The target was the ribonucleoside-diphosphate reductase alpha chain from Bradyrhizobium, possibly just one domain of it.

Target sequence: MTRQRLPNKRLSIAFSFECEGFRYRATASRFADGRLAEIFLDTDKLDTPLQQNAETAAVLVSLLLQHGVDVGTIRHSIRGPIAIAIDLAEAP

Starting nanobody, numbered sequentially along the chain: QVQLAETGGGLVQPGGARTLSCAASESISILPLMGWYRQAPGKPRELVAEITSSGMTYYGDSLKGRFTISRDNAANTVNLQMNNLAPEDTALYYCNAYRRYDYTYKQYWGQGTQVTVSS

A model of the two together, with the target as the first chain:
Amino acid sequence: MTRQRLPNKRLSIAFSFECEGFRYRATASRFADGRLAEIFLDTDKLDTPLQQNAETAAVLVSLLLQHGVDVGTIRHSIRGPIAIAIDLAEAP
Amino acid sequence: QVQLAETGGGLVQPGGARTLSCAASESISILPLMGWYRQAPGKPRELVAEITSSGMTYYGDSLKGRFTISRDNAANTVNLQMNNLAPEDTALYYCNAYRRYDYTYKQYWGQGTQVTVSS
């Protein structure tokens, strides 16, 4: 299945939240049909394992979304701050 | 500021059941994510269950199947039905909620309610 990539011009919504005592910032982008297409996840603690884990989780989730994996399937398979970020991004 | 109040804790026999309730000072319909966590002495706090404002639920790894989280919009509570309780379920159970302020989600906690499963 070919990866569905985001268009160059897109809408992104950024937000922050606390999880496990740390502050995270997420940016969520969507396909034209409104499905979640990409999520970035950062901490304020650059160059740490916490930051590396957040970035890696976000990259992997984004690749799955762009290869057509349902967000619900992804959400049920993961835990931690990336899961919280997905829940908040998908809340109305 | 969201205030959360847990009720329903207490002593229970092994194999028993118990329902915890979490009342919120704001309408739970506008809280995007609420959940239950627990902490036993000497252990880290762990996720028990969470529920989104749209009704999606997620459970901790070892707890799925025995515990059920639900929203009661009429009572404005998030409830945790616990079945087949065992001594390892003894813990202080905390309610948790996220509240949106523009582009920031703040996390709020209740004071906790103790569940003790006697041996």
């Amino acid at each position: 299945m070919t990866r569905q990539r985001l268009p160059n011009k897109r809408l992104s919504i950024a937000f922050s939240f606390e999880c496990e005592g740390f502050r995270y910032r997420a940016t969520a982008s969507r396909f034209a049909d409104g499905r979640l297409a990409e999520i970035f996840l950062d901490t304020d603690k650059l160059d740490t394992p916490l930051q590396q884990n957040a970035e890696t989780a976000a990259v992997l989730v984004s690749l799955l979304l762009q290869h057509g994996v349902d967000v619900g399937t992804i959400r049920h398979s993961i835990r931690g701050p990336i899961a919280i970020a997905i829940d908040l991004a998908e809340a109305p | 500021q969201v205030q959360l109040a847990e009720t329903g804790g207490g002593l229970v026999q092994p194999g028993g059941a118990r329902t915890l309730s979490c009342a919120a000072s704001e309408s739970i319909s506008i809280l995007p994510l609420m959940g239950w966590y627990r902490q036993a002495p000497g252990k880290p706090r762990e996720l028990v269950a969470e529920i989104t404002s749209s009704g999606m639920t997620y459970y901790g790894d070892s707890l799925k199947g025995r515990f059920t989280i639900s929203r009661d919009n009429a009572a404005n509570t998030v409830n945790l039905q616990m079945n087949n309780l065992a001594p390892e379920d003894t813990a202080l159970y905390y309610c948790n909620a996220y509240r949106r302020y523009d582009y920031t989600y703040k996390q709020y906690w209740g004071q906790g309610t103790q569940v003790t499963v006697s041996s």

Every structure and binding outcome here was predicted by computer, and none was measured.

## Trial 1: S54->R

We begin in the binder's CDR2, where S54->R gave a far better predicted binder than the starting design. The serine had made no lasting contact. Arginine reached the end of a target helix, hydrogen bonding to the backbone of E90 and resting against P92 just beyond it. That added reach may have helped, and the mutation was carried forward.

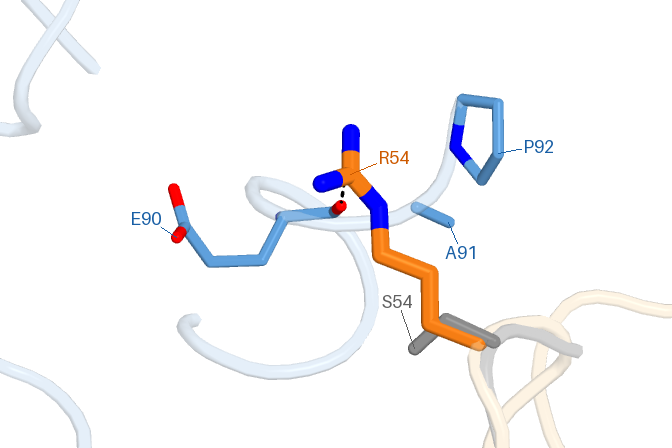
S54->R near target E90, A91 and P92, with the old side chain gray, the new one orange and the target's residues blue. Only one of the repeated predictions is pictured each time, with dashes for its possible hydrogen bonds; the text follows the consensus of the predictions, so the two can differ.

## Trial 2: Y105->V

Over in CDR3, Y105->V scored below the best design so far for predicted binding. The tyrosine had lain against target F15, F17 and L88, with its backbone hydrogen bonded to that of target S16. Valine kept all of this except F17. Binder P32 and R100 gained contacts elsewhere, but these apparently could not make up for a smaller side chain on this hydrophobic patch.

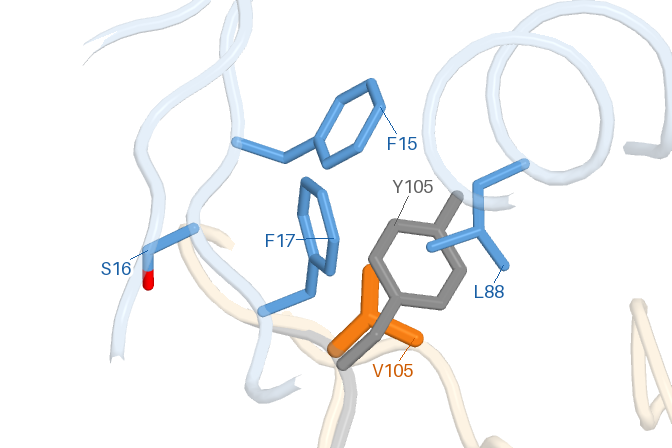
Y105->V with target F15, S16, F17 and L88.

## Trial 3: Y98->F

Y98->F, also in CDR3, made a much poorer predicted binder. Tyrosine had hydrogen bonded to the backbone of target E18 while touching I84 and L88 on the helix. Phenylalanine, which lacks only the hydroxyl, kept just L88. The hydroxyl probably anchored the ring between the target's strand and helix.

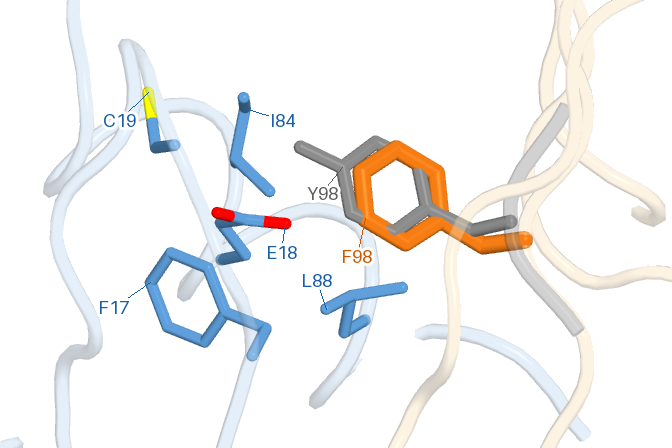
Y98->F with target F17, E18, C19, I84 and L88.

## Trial 4: R54->A

Back in CDR2, R54->A scored far below the best design so far in predicted binding. The hydrogen bond to target E90 and the contact with P92 both disappeared, and alanine put nothing in their place. A lone methyl group seemed a poor match for this site, though length and polarity had changed together.

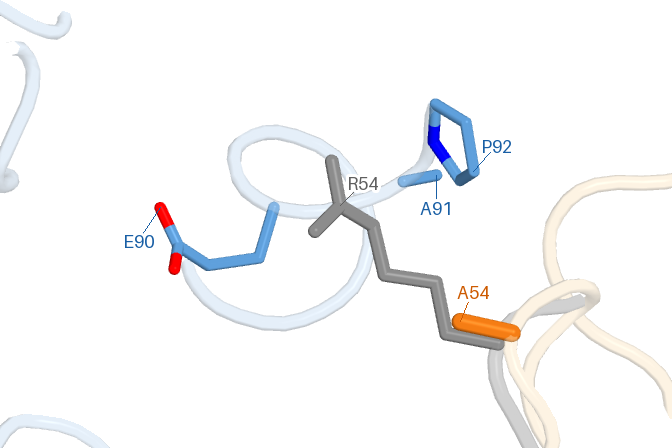
R54->A beside target E90, A91 and P92.

## Trial 5: Q107->Y

With Q107->Y in CDR3, we got a far poorer predicted binder. Glutamine had only grazed E18 on the target's strand, whereas tyrosine pressed against it. The contacts did not explain the loss, and a closer touch was evidently no guarantee of a better design.

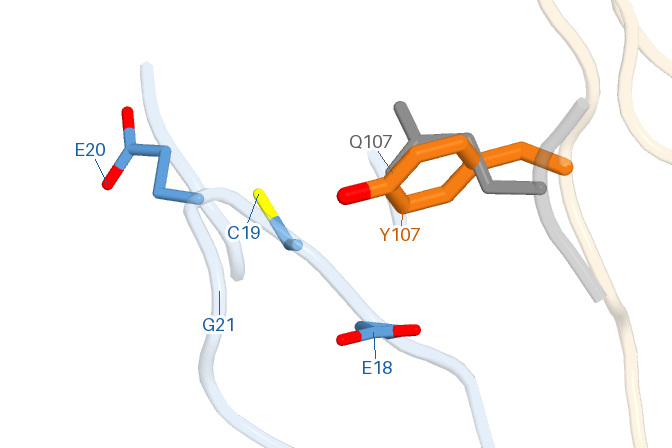
Q107->Y alongside target E18, C19, E20 and G21.

## Trial 6: Y105->R

Y105->R in CDR3 produced a much poorer predicted binder, and the nanobody settled in a different pose. Tyrosine's contacts with target F15, F17 and L88 were gone, as was its backbone bond to S16. Arginine instead met target F40 and formed a salt bridge with D42. The original hydrophobic patch presumably had little to offer a charged side chain.

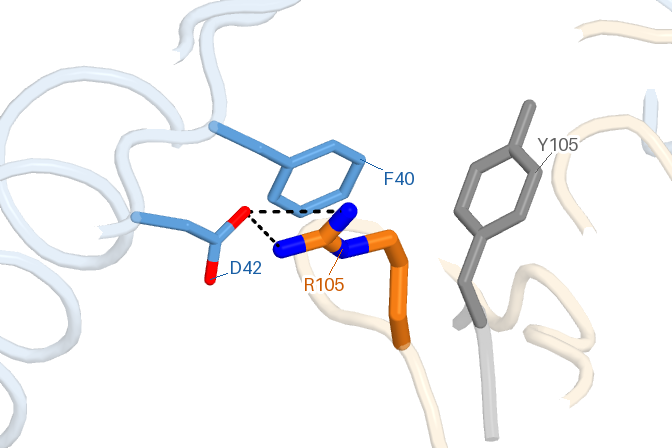
Y105->R with target F40 and D42, the old binder laid onto the new pose.

## Trial 7: Y103->K

Y103->K, two places earlier in CDR3, gave a better predicted binder and joined R54 in the best design so far. Both tyrosine and lysine made a backbone-to-backbone hydrogen bond with target S16, the kind that joins neighboring strands. That bond needs no particular side chain, so the ring seemed dispensable, but the contacts left the gain unexplained.

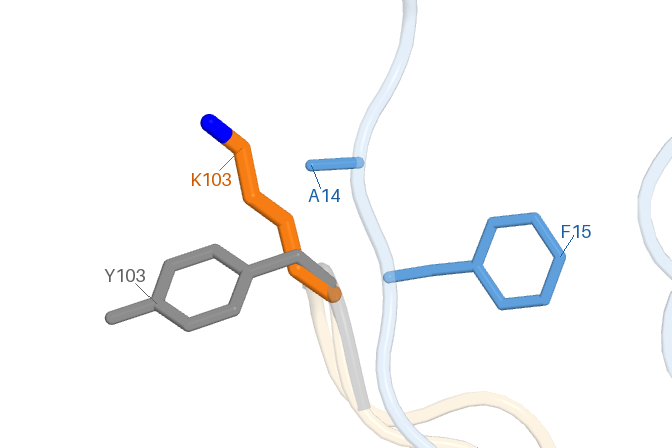
Y103->K next to target A14 and F15.

## Trial 8: Y98->I

The CDR3 mutation Y98->I scored far below the best design so far for predicted binding. Tyrosine had linked the backbone of target E18 with I84 and L88, but with isoleucine the binder could not be placed reliably at all. Hydrophobicity alone seemed insufficient, as isoleucine has neither the flat ring nor the hydroxyl.

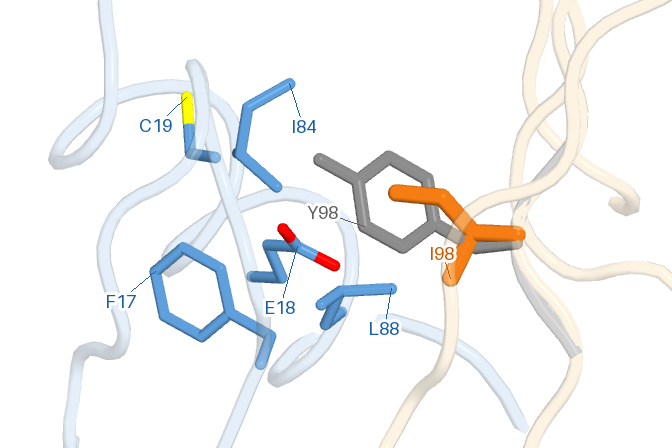
Y98->I laid onto the earlier design's pose, with target F17, E18, C19, I84 and L88.

## Trial 9: R54->S/M56->N

Next came a CDR2 pair, R54->S/M56->N, which scored about level with the best design so far in predicted binding and was not kept. Arginine's contact with target P92 faded to a light touch, and methionine's faint contact with H76 vanished. This was surprising after trial 1. Perhaps N56 or the recently added K103 compensated, but the contacts showed no mechanism.

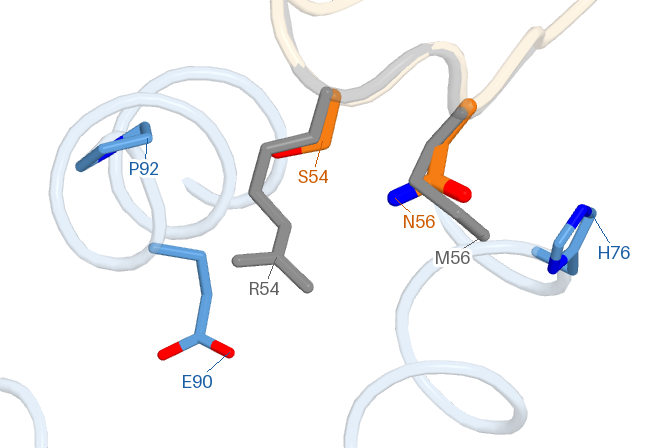
R54->S/M56->N with target H76, E90 and P92.

## Trial 10: Y105->F/Q107->L

In CDR3, Y105->F/Q107->L made a better predicted binder, and both mutations were carried forward. Phenylalanine kept the contacts with target F15 and L88 and the backbone bond to S16, though not the contact with F17. Leucine lay against target E18, where glutamine had merely brushed E18 and C19. Both side chains became less polar, which may have suited these surfaces, but neither could be credited alone.

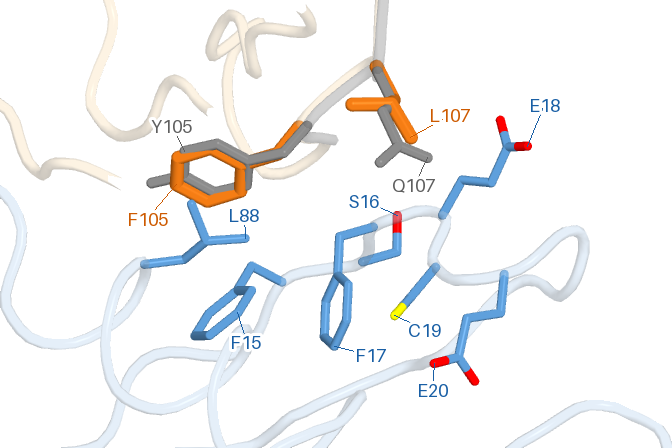
Y105->F/Q107->L along target F15, S16, F17, E18, C19, E20 and L88.

## Trial 11: Y98->D

Predicted binding for Y98->D in CDR3 scored far below that of the best design so far. Tyrosine had touched target F17, I84 and L88 and bonded to the backbone of E18. With aspartate, no trustworthy arrangement of the complex emerged. Being short and charged, it could probably neither cover the hydrophobic residues nor stand in for the hydroxyl.

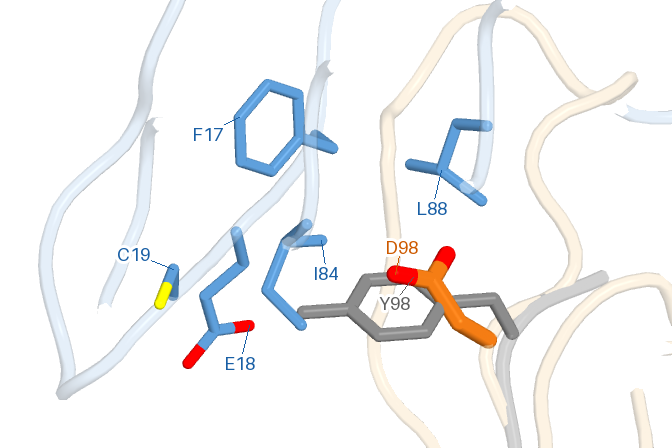
Y98->D laid onto the earlier design's pose, with target F17, E18, C19, I84 and L88.

## Trial 12: R54->N

R54->N in CDR2 left predicted binding essentially unchanged, so arginine stayed. Asparagine lost the hydrogen bond to target E90 and the contact with P92, while binder F105 picked up target F17. Arginine's contacts were therefore dispensable in this design. Polarity, or support from the rest of the interface, might have mattered here, but neither fully explained the mixed results at this position.

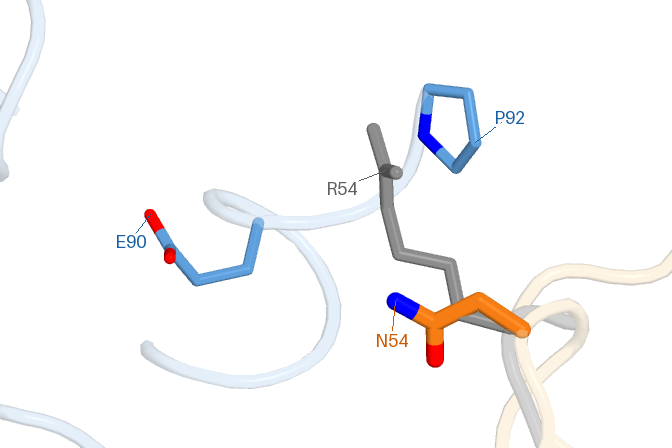
R54->N near target E90 and P92.

## Trial 13: F105->T

A far poorer predicted binder came from F105->T in CDR3. Threonine kept the backbone bond to target S16 and the contact with L88, but traded F15 for F17. Binder R100 also gained a hydrogen bond to the backbone of L88. Even so, a small polar side chain probably covered this hydrophobic patch much less well than a ring.

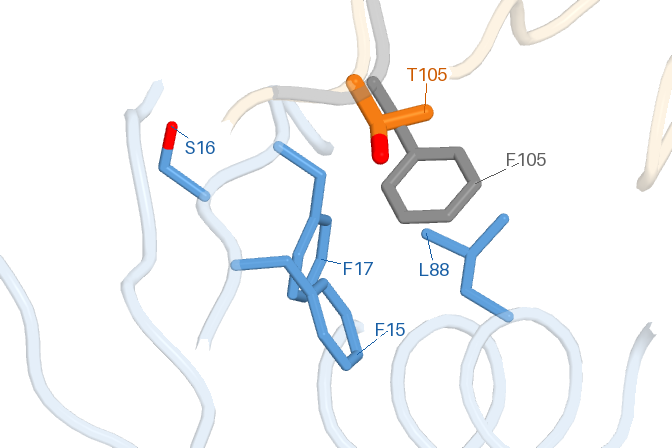
F105->T with target F15, S16, F17 and L88.

## Trial 14: K103->L

K103->L, again in CDR3, was neither a better nor a poorer predicted binder, and lysine was retained. The backbone hydrogen bond to target S16 persisted. Since an uncharged residue did about as well, the gain in trial 7 probably did not depend on lysine's positive charge.

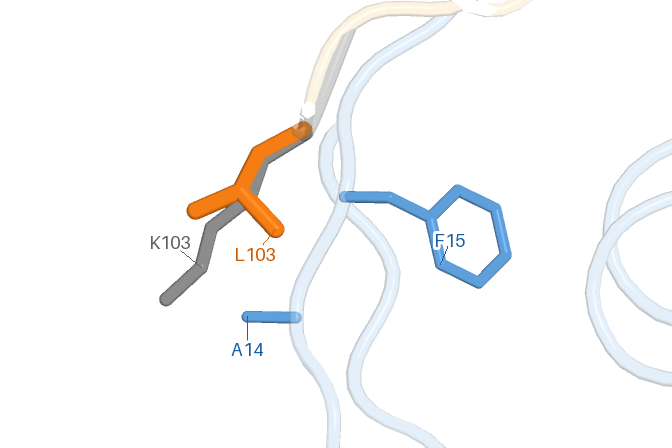
K103->L next to target A14 and F15.

## Trial 15: Y58->F

In CDR2, Y58->F scored about the same as the best design so far for predicted binding and was not adopted. Either ring rested against R75 and H76 on a target helix, and the backbone of binder T57 gained a hydrogen bond to H76. Unlike at binder position 98, the hydroxyl appeared optional.

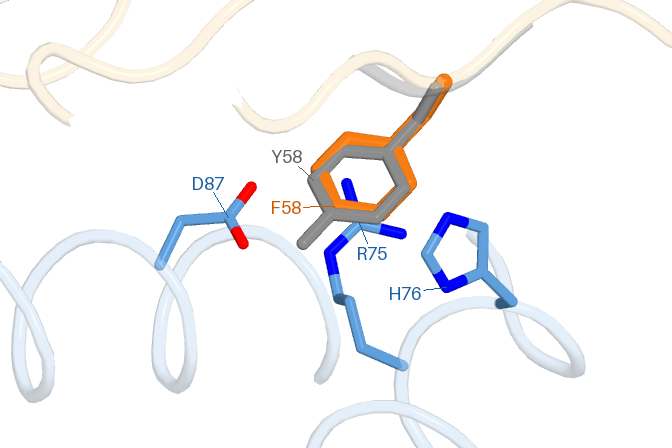
Y58->F with target R75, H76 and D87.

## Trial 16: R100->T

Changing CDR3 by R100->T gave a poorer predicted binder. Arginine had only skimmed target I13, and threonine made no persistent contact. So faint a touch hardly explained the drop. Arginine may have supported the loop's shape, or reached the backbone of target L88 at times, as it had in trials 2 and 13.

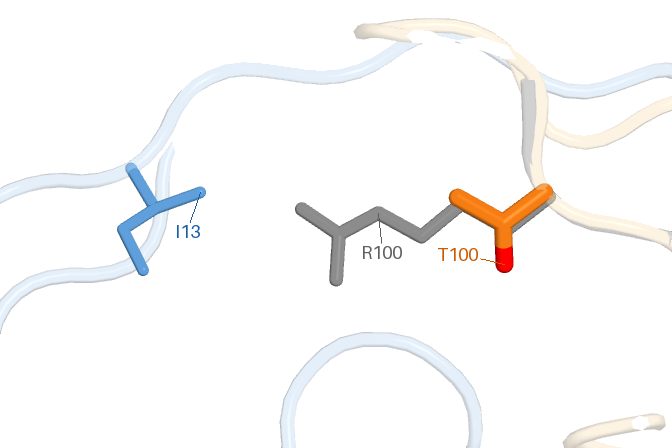
R100->T near target I13.

## Trial 17: T52->H/F105->V

Spanning CDR2 and CDR3, T52->H/F105->V scored below the best design so far in predicted binding. Histidine kept threonine's contact with target D87, added a hydrogen bond to its backbone and reached A91. Valine retained phenylalanine's contacts with target F15, S16 and L88. Elsewhere, binder R100 bonded to the L88 backbone, but binder L33 lost target I84 and binder T104 lost its bond to S16. The result echoed valine's in trial 2, though the two mutations could not be separated.

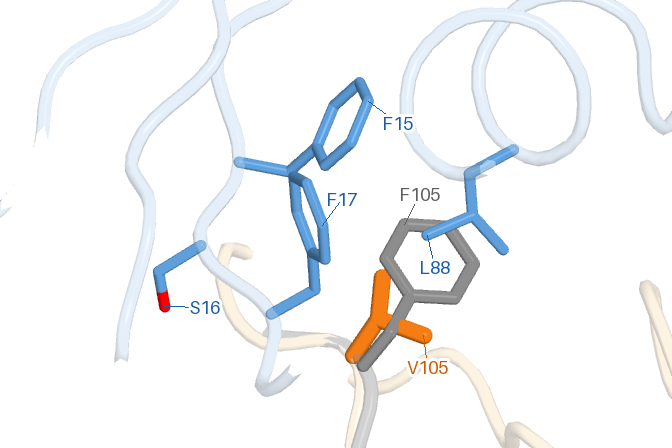
F105->V with target F15, S16, F17 and L88.

## The best design and what the target wants

The best design overall came from trial 10 and carried S54->R/Y103->K/Y105->F/Q107->L. It was a far better predicted binder than the start, with a confidently modelled interface.

Its sequence: QVQLAETGGGLVQPGGARTLSCAASESISILPLMGWYRQAPGKPRELVAEITSRGMTYYGDSLKGRFTISRDNAANTVNLQMNNLAPEDTALYYCNAYRRYDKTFKLYWGQGTQVTVSS

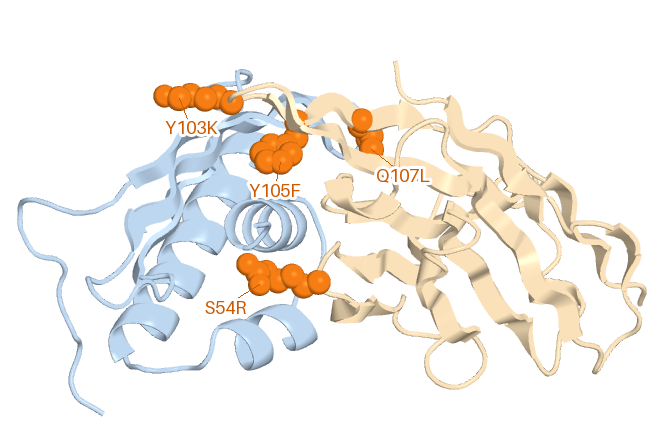
The whole final complex, with the target pale blue, the binder pale orange and the side chains that differ from the start as orange spheres.

So what did the predictions favor? Above all, they favored two aromatic side chains in CDR3, facing the hydrophobic patch formed by target F15, F17, I84 and L88. Binder position 98 needed tyrosine, whose hydroxyl could reach the backbone of target E18. Position 105 did best with phenylalanine or tyrosine. Between them, binder residues 103 to 105 hydrogen bonded to target S16, with lysine or leucine preferred to tyrosine at 103. Arginine was favored over threonine at 100, and leucine suited 107, at least alongside F105.

CDR2 was more forgiving. Either ring served at binder position 58, against target R75 and H76. Arginine at 54 gave a large early gain, although asparagine later matched it. Binder P32 and L33 against the helix, and the salt bridges from binder E50 and D61 to target R75 and R79, were present in the final model but never tested by mutation.

The predictions argued against replacing binder Y98, putting small or charged residues at 105, and using alanine at 54 or tyrosine at 107. Extra contacts elsewhere did not rescue designs that had given up the ring at 105.